# Mutating a minibinder against 1,4-dihydroxy-2-naphthoyl-CoA hydrolase

The target is 1,4-dihydroxy-2-naphthoyl-CoA hydrolase from Pirellulaceae.

Target sequence: MTNSSFPIVSDGSDEPSEPSFVTKRRVEFRDTDAAGIVHFSAFFPMMESAEHAFLRASGLSVMQEQESGGSLTWPRVAASCDYLSAARFEDVLQIALFVDHLGTKSVRYRFEFSRDGQPIAVGKLTAVCCHFLAGKLTSVVIPDSVREAISTPVRDS

Starting binder: GDDPIMILYLANEDEDDIEVVYFLYVDDETGDIVVKNENGEVVATASSDAKSLRVYIEDGEAYFYFIYDDYEEVVIVDDDDQ

Structure prediction before any mutation:
């Protein structure tokens, strides 16, 4: 079962070695169990926050109104996370975001979490560019300006 | 909590429509990950002890892989069961 089909993503041999975006997040008490150790589940909201911060830094929004009506949005169709080493309350995690693949309608993000250079977790998300109108989501080709923005590394401010 | 930590959809580059939605929650008492379908029914759970998770939807089926130190669990949910 472990060799089953992940969504189509690079196997790591084509993955960029430099991040497109880096941000930091302090581990808060709400992220931890009673012993102060980060819950595995806490990484998913952290990935979402990092994705949103990357988009904002790139001049985009995760839900972007269109002049023609409706909004462009990024439903997730695949996710993964591997928890490699414990993180604790008050740790400051560095979250490095990589754009591993930029397809015609989709993007695959990789999130590397670290503390002082030590690996903590690796997460991945696949999102599809969709038009949301009248309660309906329809996949669309990534607009050229959006593709260019996502392809350009940017600094957290 | 009351808010999902992740929402997953059935969508790919070749499809015009989004059909299947799953919501991942955390049980506040146990820390477990709880997966619900659109109708609020629990279709999969993972212990808070999980070390790895992989989730995707293929051919109308949702695959939830939960990996622990010494075993793994795969839950396959058919969208026809919704």
């Amino acid at each position: 079962m472990t060799n089953s089909s992940f969504p189509i993503v690079s196997d790591g041999s084509d993955e960029p070695s430099e991040p497109s975006f880096v941000t930091k997040r302090r581990v808060e008490f709400r992220d931890t169990d009673a012993a102060g150790i980060v819950h595995f589940s806490a990484f998913f909201p952290m990935m979402e926050s990092a994705e949103h911060a990357f988009l904002r830094a790139s001049g985009l929004s995760v839900m972007q109104e269109q002049e023609s009506g409706g909004s462009l949005t990024w439903p997730r169709v695949a996710a993964s996370c591997d928890y490699l080493s414990a993180a604790r309350f008050e740790d400051v995690l560095q979250i490095a975001l990589f754009v591993d693949h930029l397809g015609t309608k989709s993007v695959r993000y990789r999130f590397e979490f670290s503390r002082d250079g030590q690996p903590i977790a690796v997460g991945k998300l696949t999102a599809v560019c969709c038009h949301f109108l009248a309660g309906k989501l329809t996949s669309v080709v990534i607009p050229d300006s959006v593709r260019e923005a996502i392809s350009t590394p940017v600094r957290d401010s | 909590g009351d808010d999902p930590i992740m929402i997953l959809y059935l969508a790919n580059e070749d499809e015009d429509d989004i059909e299947v939605v799953y919501f991942l929650y955390v049980d506040d008492e146990t820390g477990d990950i709880v997966v619900k379908n659109e109708n609020g029914e629990v279709v999969a759970t993972a212990s808070s002890d999980a070390k790895s998770l992989r989730v995707y939807i293929e051919d109308g089926e949702a695959y939830f892989y939960f990996i622990y130190d010494d075993y793994e669990e795969v839950v396959i949910v058919d969208d026809d069961d919704q």

All structures and binding effects described here come from computation, not experiment.

## Design 1

The pair p.Glu15Asp + p.Gly31Leu is predicted to bind better than the starting binder. Leucine gives the binder's third strand a side chain that lies against target Asp33 and His39, where glycine only grazed the surface. Loop residue 15 loses its backbone hydrogen bond to target Ser139. The added packing is the likelier benefit, though neither mutation is tested alone. This becomes the working design.

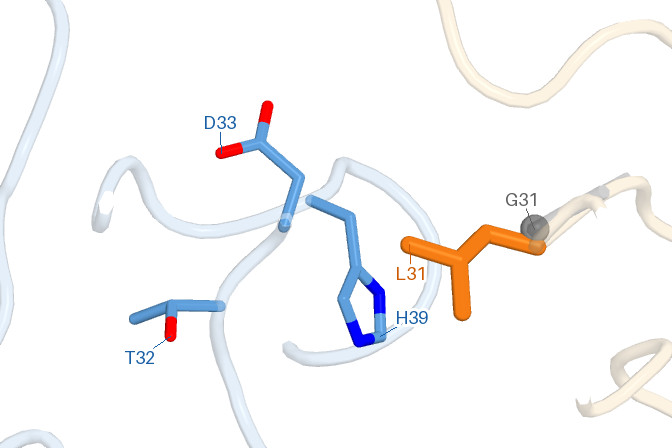
Binder p.Gly31Leu beside target Thr32, Asp33 and His39, with the old side chain gray, the new one orange and target residues blue. The close-ups each come from a single predicted structure, whose polar contacts are dashed; the text follows the consensus of the predictions, so the two can differ.

## Design 2

Together, p.Ile18Leu + p.Leu53Ile + p.Glu58Ser are predicted to be neutral. In the second strand, Leu18 trades side-chain contact with target Leu137 for Pro75 and Ser139. In the fifth, Ile53 keeps target Phe40 but loses Phe44, and Ser58 gives up only a marginal contact. Gains and losses may cancel, and the working design stays.

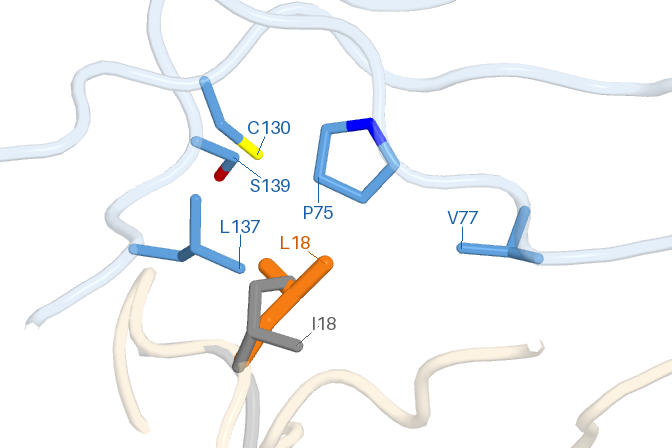
Binder p.Ile18Leu among target Pro75, Cys130, Leu137 and Ser139.

## Design 3

The mutation p.Tyr9Val is predicted to be harmless, but is not kept. This first-strand residue no longer reaches target Leu137, yet still meets Pro75 and hydrogen-bonds to the Arg76 backbone. Valine suits β-strands, and a new backbone bond from binder Ile7 to target Arg76 may offset the lost ring.

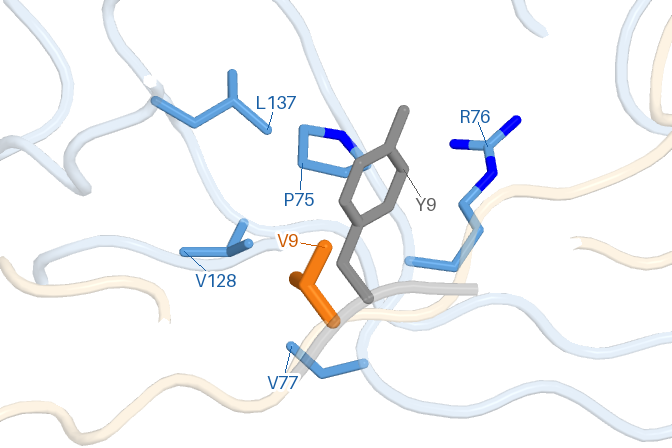
Binder p.Tyr9Val near target Pro75, Arg76 and Leu137.

## Design 4

With p.Ile18Val, the binder outperforms the working design in silico and replaces it. Although one carbon smaller, valine retains target Cys130 and Leu137, adds Pro75 and Ser139, and preserves the backbone bond to Leu137. A compact, branched side chain may let the strand settle more snugly on this largely nonpolar patch.

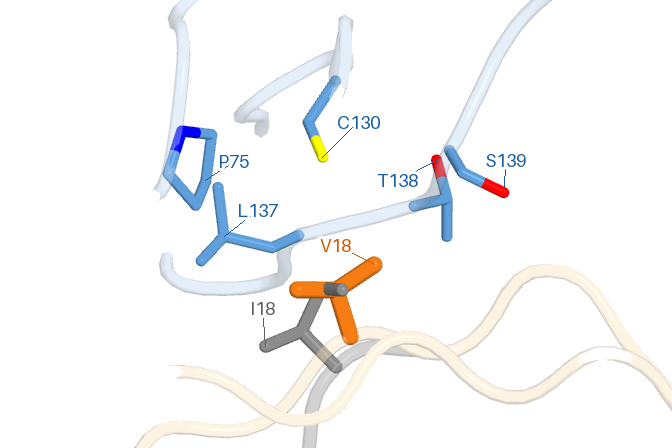
Binder p.Ile18Val among target Pro75, Cys130, Leu137 and Ser139.

## Design 5

The combination p.Val26Ala + p.Val55Ala is predicted to be strongly deleterious and is dropped. Previously, second-strand Val26 skimmed target Ser41, and fifth-strand Val55 paired with the backbone of target Ala79. The variant cannot be placed reliably on the target, so its contacts are unknown. Replacing strand-favoring valines with alanine may weaken the binder's own sheet.

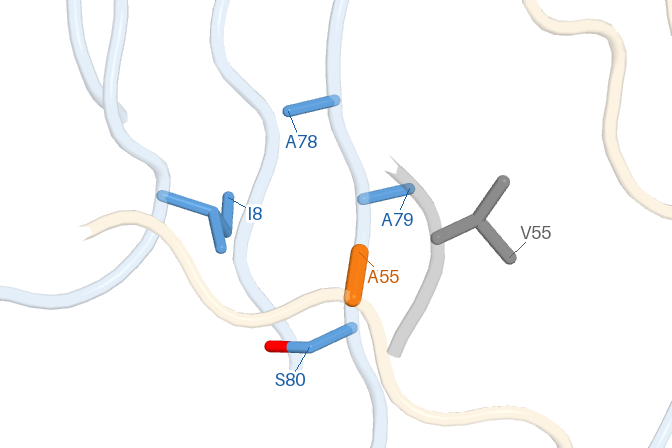
Binder p.Val55Ala, overlaid on the earlier design's pose, near target Ala78, Ala79 and Ser80.

## Design 6

A binder carrying p.Tyr9Trp + p.Glu13Lys is predicted to bind much worse and is set aside. Trp9 keeps target Pro75 and Leu137 but loses Asn3 and side-chain contact with Arg76. In the nearby loop, Lys13 loses glutamate's hydrogen bond to target Ser5. The binder also moves, breaking the salt bridge from its Asp16 to target Lys105. The larger ring may be hard to accommodate, though either mutation could contribute.

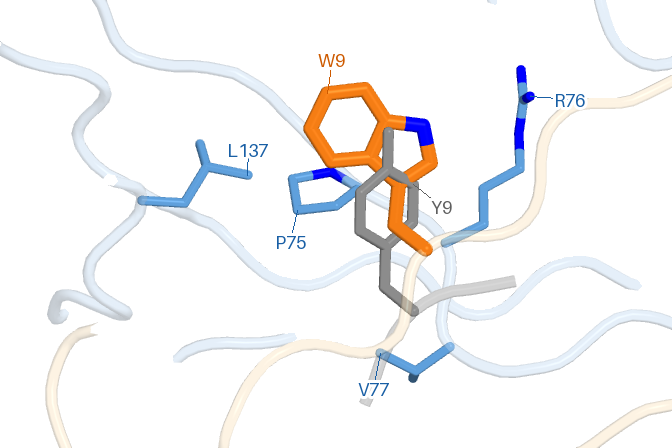
Binder p.Tyr9Trp near target Pro75, Arg76 and Leu137.

## Design 7

In silico, p.Val55Gln + p.Asp59Tyr underperforms by a wide margin and is discarded. Gln55 keeps the backbone bond to target Ala79, while loop residue 59 switches from target Thr2 to Ser4. Binder Leu8 loses target Val77. As in design 5, removing Val55 may undermine the strand, but a second mutation again clouds the inference.

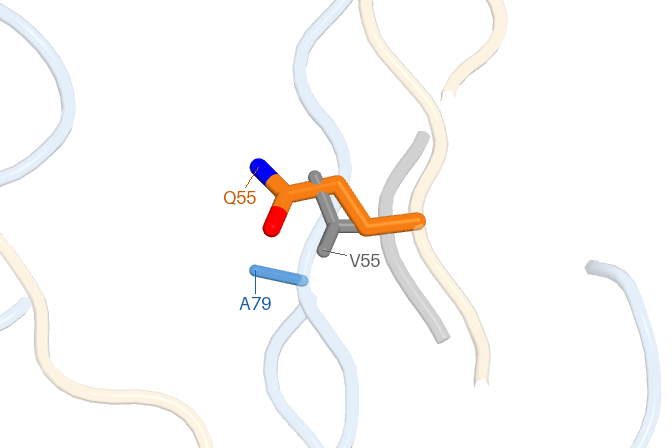
Binder p.Val55Gln beside target Ala79.

## Design 8

The mutations p.Ala50Ser + p.Asp59Trp are predicted to be very harmful, so neither is kept. Loop residue 50 still touches target Phe40, now offering a polar hydroxyl to a nonpolar ring. Residue 59 moves from target Thr2 to Met1. These modest contact changes do not explain the size of the drop.

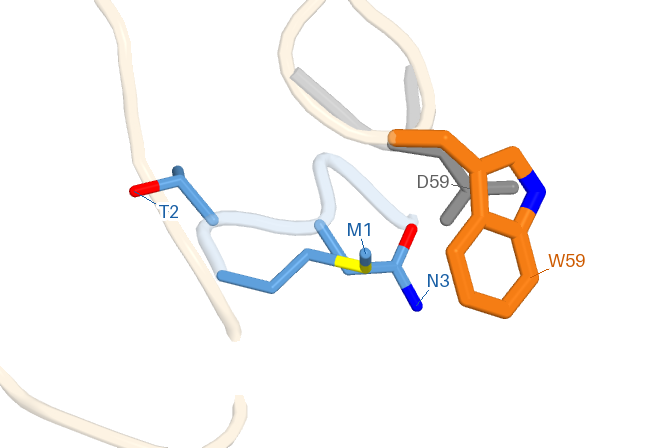
Binder p.Asp59Trp near target Met1, Thr2 and Asn3.

## Design 9

With p.Tyr9His + p.Arg54Gln, the design is predicted to bind far worse and is abandoned. His9 keeps target Pro75 and the Arg76 backbone bond but loses Leu137 and Asn3. Fifth-strand Gln54 retains target Ile8 and Ser80 and adds target Phe6, while the binder changes position. Valine at 9 also lost Leu137 without penalty, so histidine's polarity or the second mutation may matter more.

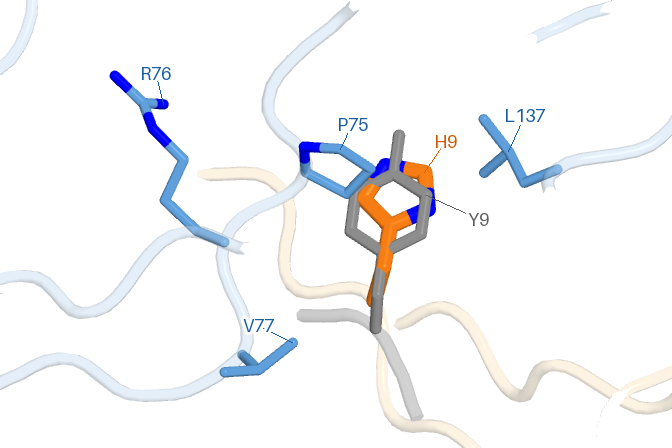
Binder p.Tyr9His near target Pro75, Arg76 and Leu137.

## Design 10

The pair p.Tyr9Leu + p.Val18His underperforms severely in silico and goes no further. Leu9 meets target Pro75 and Val77 but not Leu137. His18 gives up valine's snug fit and its backbone bond, leaving only a glancing contact with Leu137, and the binder is displaced. A polar ring probably fits poorly where a small hydrophobic group sat.

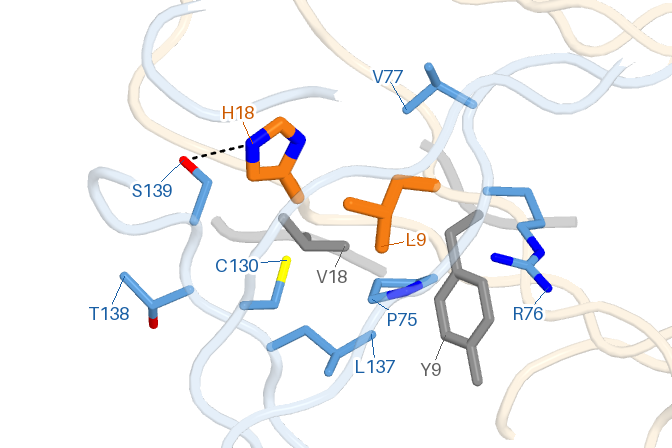
Binder p.Tyr9Leu + p.Val18His around target Pro75, Val77, Cys130, Leu137 and Ser139.

## Design 11

On its own, p.Met6Phe is predicted to be neutral and is not adopted. The first-strand ring keeps methionine's contacts with target Phe44 and Ala79 and extends to Arg76 and Leu125. The site evidently has room for an aromatic group, but touching more residues need not improve a design.

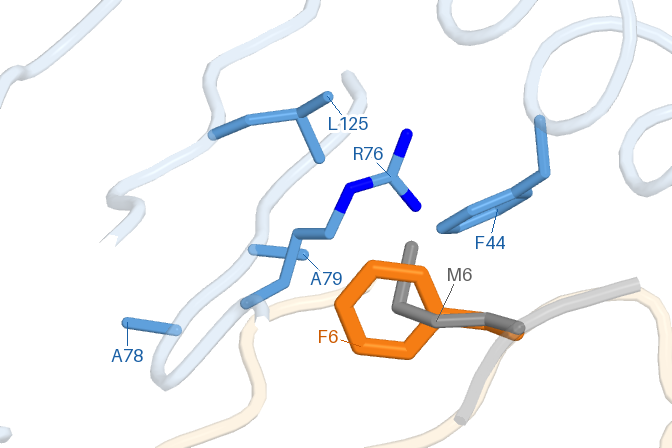
Binder p.Met6Phe among target Phe44, Arg76, Ala79 and Leu125.

## Design 12

The combination p.Asn12Arg + p.Glu13Lys is predicted to be harmless, leaving the working design in place. Arg12, in the first strand, exchanges target Met1 for faint contact with Ser4 and Phe6. Lys13 swaps target Ser5 for Phe6. These contacts with the target's N-terminus look dispensable, and tolerance of Lys13 here casts more suspicion on Trp9 in design 6.

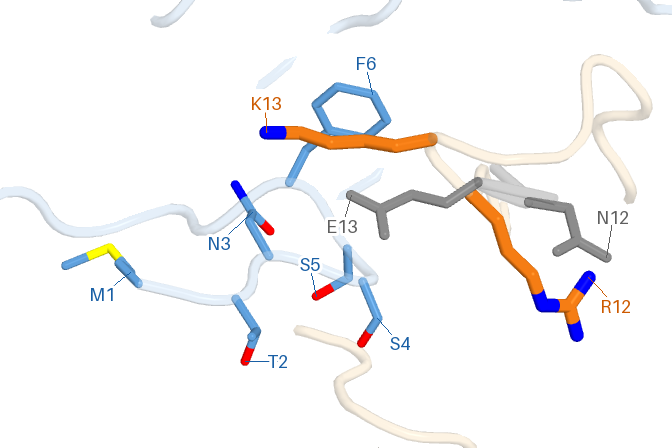
Binder p.Asn12Arg + p.Glu13Lys along target Met1 through Phe6.

## Design 13

The design with p.Met6Tyr + p.Arg54Lys is predicted to bind worse and is not retained. Tyr6 keeps target Phe44 and Ala79, reaches Arg76 and hydrogen-bonds to the Ala78 backbone, but misses Leu125, which phenylalanine touched. Lys54 keeps target Ser80 and loses target Ile8. Placing a hydroxyl in greasy surroundings may cost more than its bond returns, although lysine could share the blame.

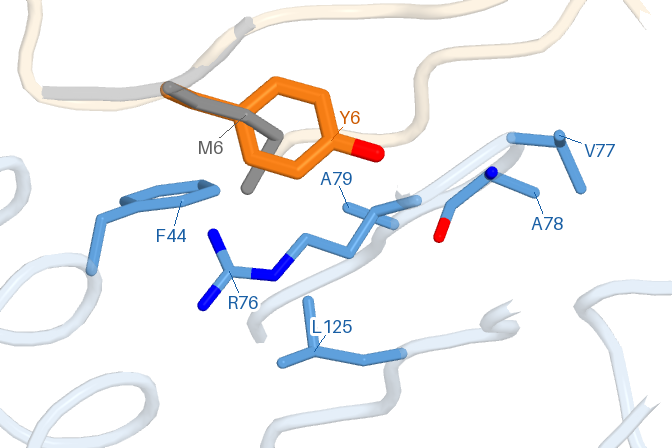
Binder p.Met6Tyr near target Phe44, Arg76, Ala78, Ala79 and Leu125.

## Design 14

Introducing p.Lys51Ala + p.Ser52Asn is predicted to be highly deleterious, and both are left behind. Ala51 preserves the fifth strand's backbone bond to target Tyr83. Asn52 still touches target Asp82 but loses serine's hydrogen bonds to it and to the Cys81 backbone. Serine's short hydroxyl may have a reach that the longer amide cannot reproduce.

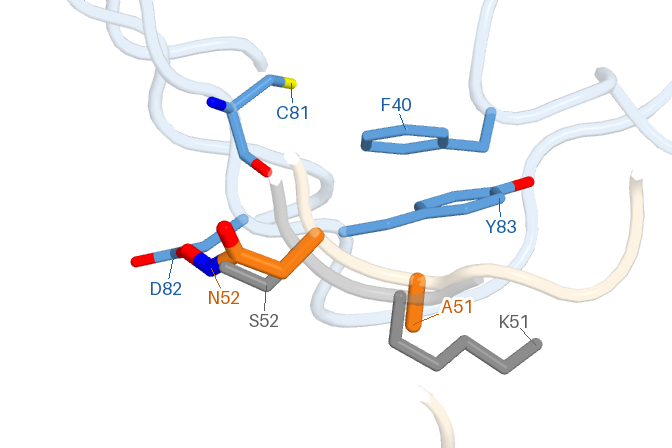
Binder p.Lys51Ala + p.Ser52Asn beside target Phe40, Cys81, Asp82 and Tyr83.

## Design 15

The variant p.Val18Ile + p.Glu58His falls far behind, underperforming the working design in silico, and is dropped. Restoring isoleucine forfeits target Pro75 and Ser139, mirroring design 4, while His58 loses slight contacts with target Thr2 and Ser4. Binder Arg54 gains a salt bridge to target Asp82, as in designs 7, 10 and 14, and again it brings no rescue.

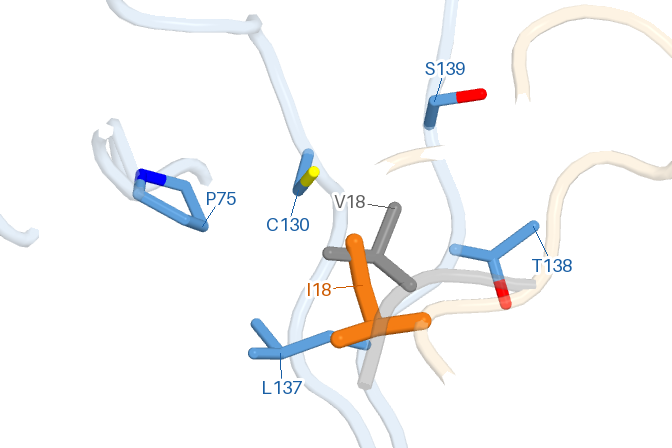
Binder p.Val18Ile among target Pro75, Cys130, Leu137 and Ser139.

## Design 16

Alone, p.Leu53Met is predicted to be neutral, so the working design stands. Like leucine, methionine rests against target Phe40 and Phe44 and keeps the backbone bond to Cys81. Either hydrophobic chain seems able to cover these rings.

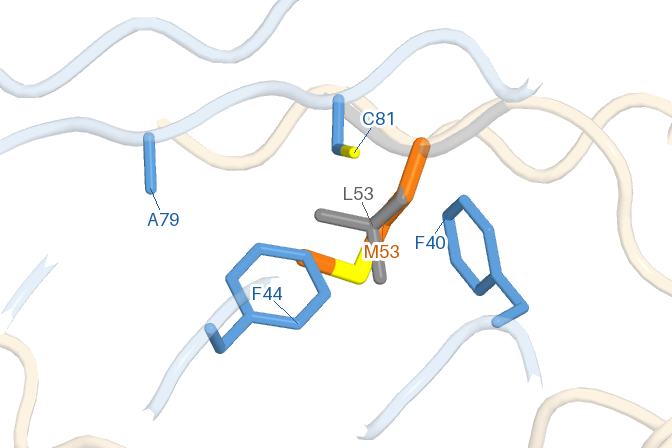
Binder p.Leu53Met beside target Phe40, Phe44 and Cys81.

## Design 17

The pair p.Ala11Trp + p.Ala50Val is predicted to be beneficial and becomes the working design. First-strand Ala11 contacted target Asn3 and Phe6. Tryptophan instead spreads across target Lys105, Ser106, Val128 and Ser139, hydrogen-bonding to the last. Val50 stays on target Phe40 with more nonpolar surface. The indole, which can both pack and donate a hydrogen bond, is a plausible source of the gain, but its share is not isolated.

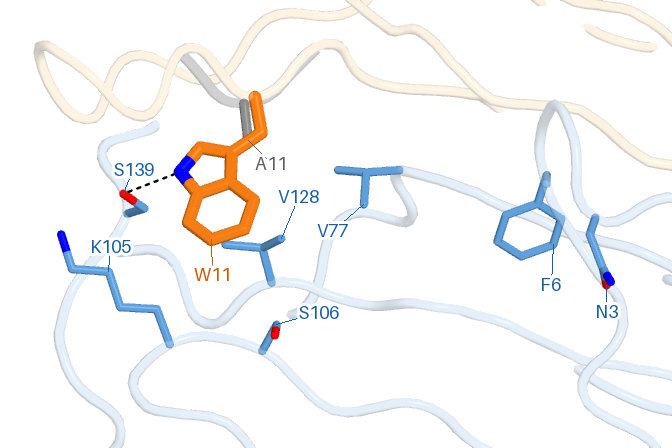
Binder p.Ala11Trp near target Lys105, Ser106, Val128 and Ser139.

## Design 18

Adding p.Met6Phe + p.Leu8His is predicted to be neutral, and neither carries forward. Binder Phe6 again extends to target Arg76 and Leu125. Nearby in the strand, His8 keeps leucine's contact with target Val77 and adds a hydrogen bond to its backbone. That bond may merely replace one to water.

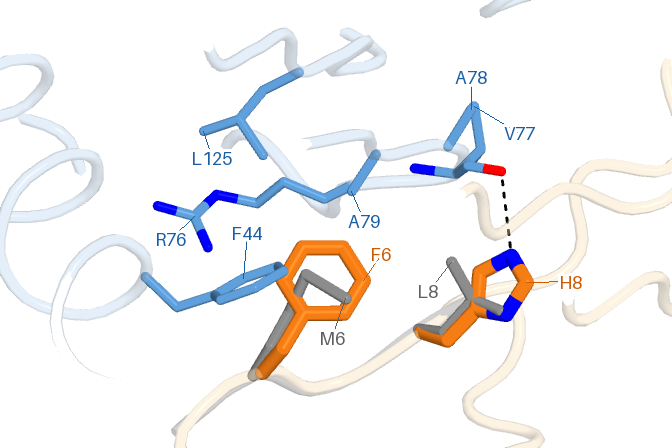
Binder p.Met6Phe + p.Leu8His near target Phe44, Arg76, Val77, Ala79 and Leu125.

## Design 19

With p.Met6Phe + p.Leu53Met + p.Arg54Ala, the binder is predicted to bind better, and all three are kept. Binder Phe6 and Met53 make the contacts seen before. Ala54 gives up target Ile8 and Ser80 for target Phe6, which now also meets binder Ser52 and Tyr65, while binder Tyr56 reaches target Ala78. Removing arginine's bulk may make room for the target's ring. The other two mutations were individually neutral in an earlier background, which hints at Ala54 but leaves a joint effect possible.

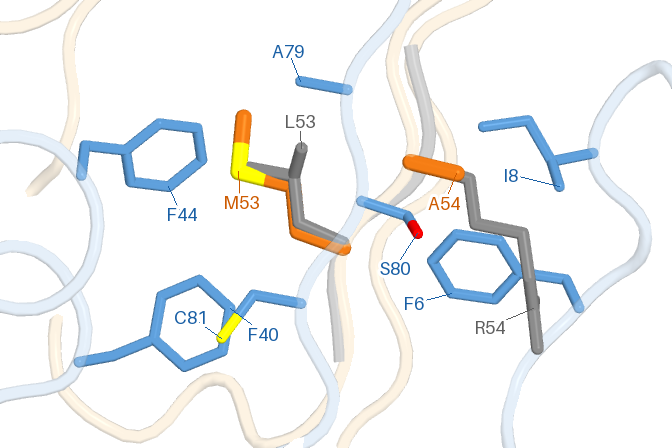
Binder p.Leu53Met + p.Arg54Ala near target Phe6, Phe40, Phe44, Ser80 and Cys81.

## The resulting binder

Design 19 is the best overall. It has a confidently modelled interface and is predicted to bind far better than the starting binder. It carries p.Met6Phe + p.Ala11Trp + p.Glu15Asp + p.Ile18Val + p.Gly31Leu + p.Ala50Val + p.Leu53Met + p.Arg54Ala.

Final sequence: GDDPIFILYLWNEDDDDVEVVYFLYVDDETLDIVVKNENGEVVATASSDVKSMAVYIEDGEAYFYFIYDDYEEVVIVDDDDQ

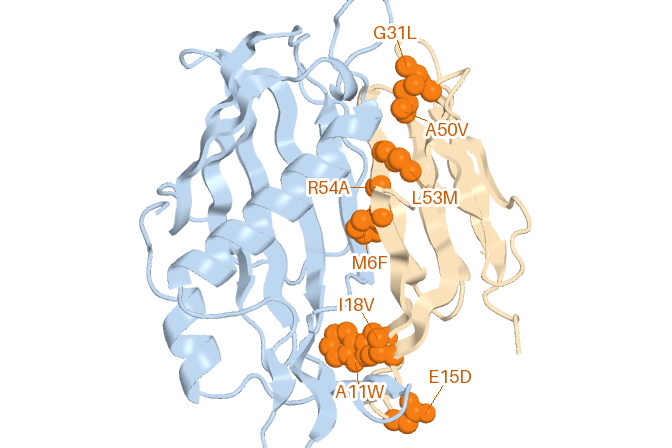
The final complex, with the target pale blue, the binder pale orange and side chains that differ from the start as orange spheres.

## What this target wants

The predictions favor a binder that pairs its strands with the target's backbone. Binder residues 51, 53 and 55 bond to target Tyr83, Cys81 and Ala79, residue 9 to Arg76, and residues 16 and 18 to Ser139 and Leu137.

Around that frame, they favor hydrophobic cover for target Phe40 and Phe44, supplied by binder Ile5, Ile33, Val50, methionine or phenylalanine at 6, and leucine or methionine at 53. The best-supported single choice is compact valine at binder position 18, against target Pro75, Cys130 and Leu137. Binder Trp11, Leu31 and Ala54 also belong to improved designs, though each arrived with other mutations. The polar anchors worth preserving are binder Ser52 with target Asp82, and salt bridges from binder Asp16 and Asp17 to target Lys105 and Lys136.

Based on paired mutations, the predictions caution against replacing binder Val55 or Ser52, putting histidine at 18, tryptophan or histidine at 9, or large aromatics at 59. They favor a close fit over an extra hydrogen bond or salt bridge, which often appears without any predicted gain.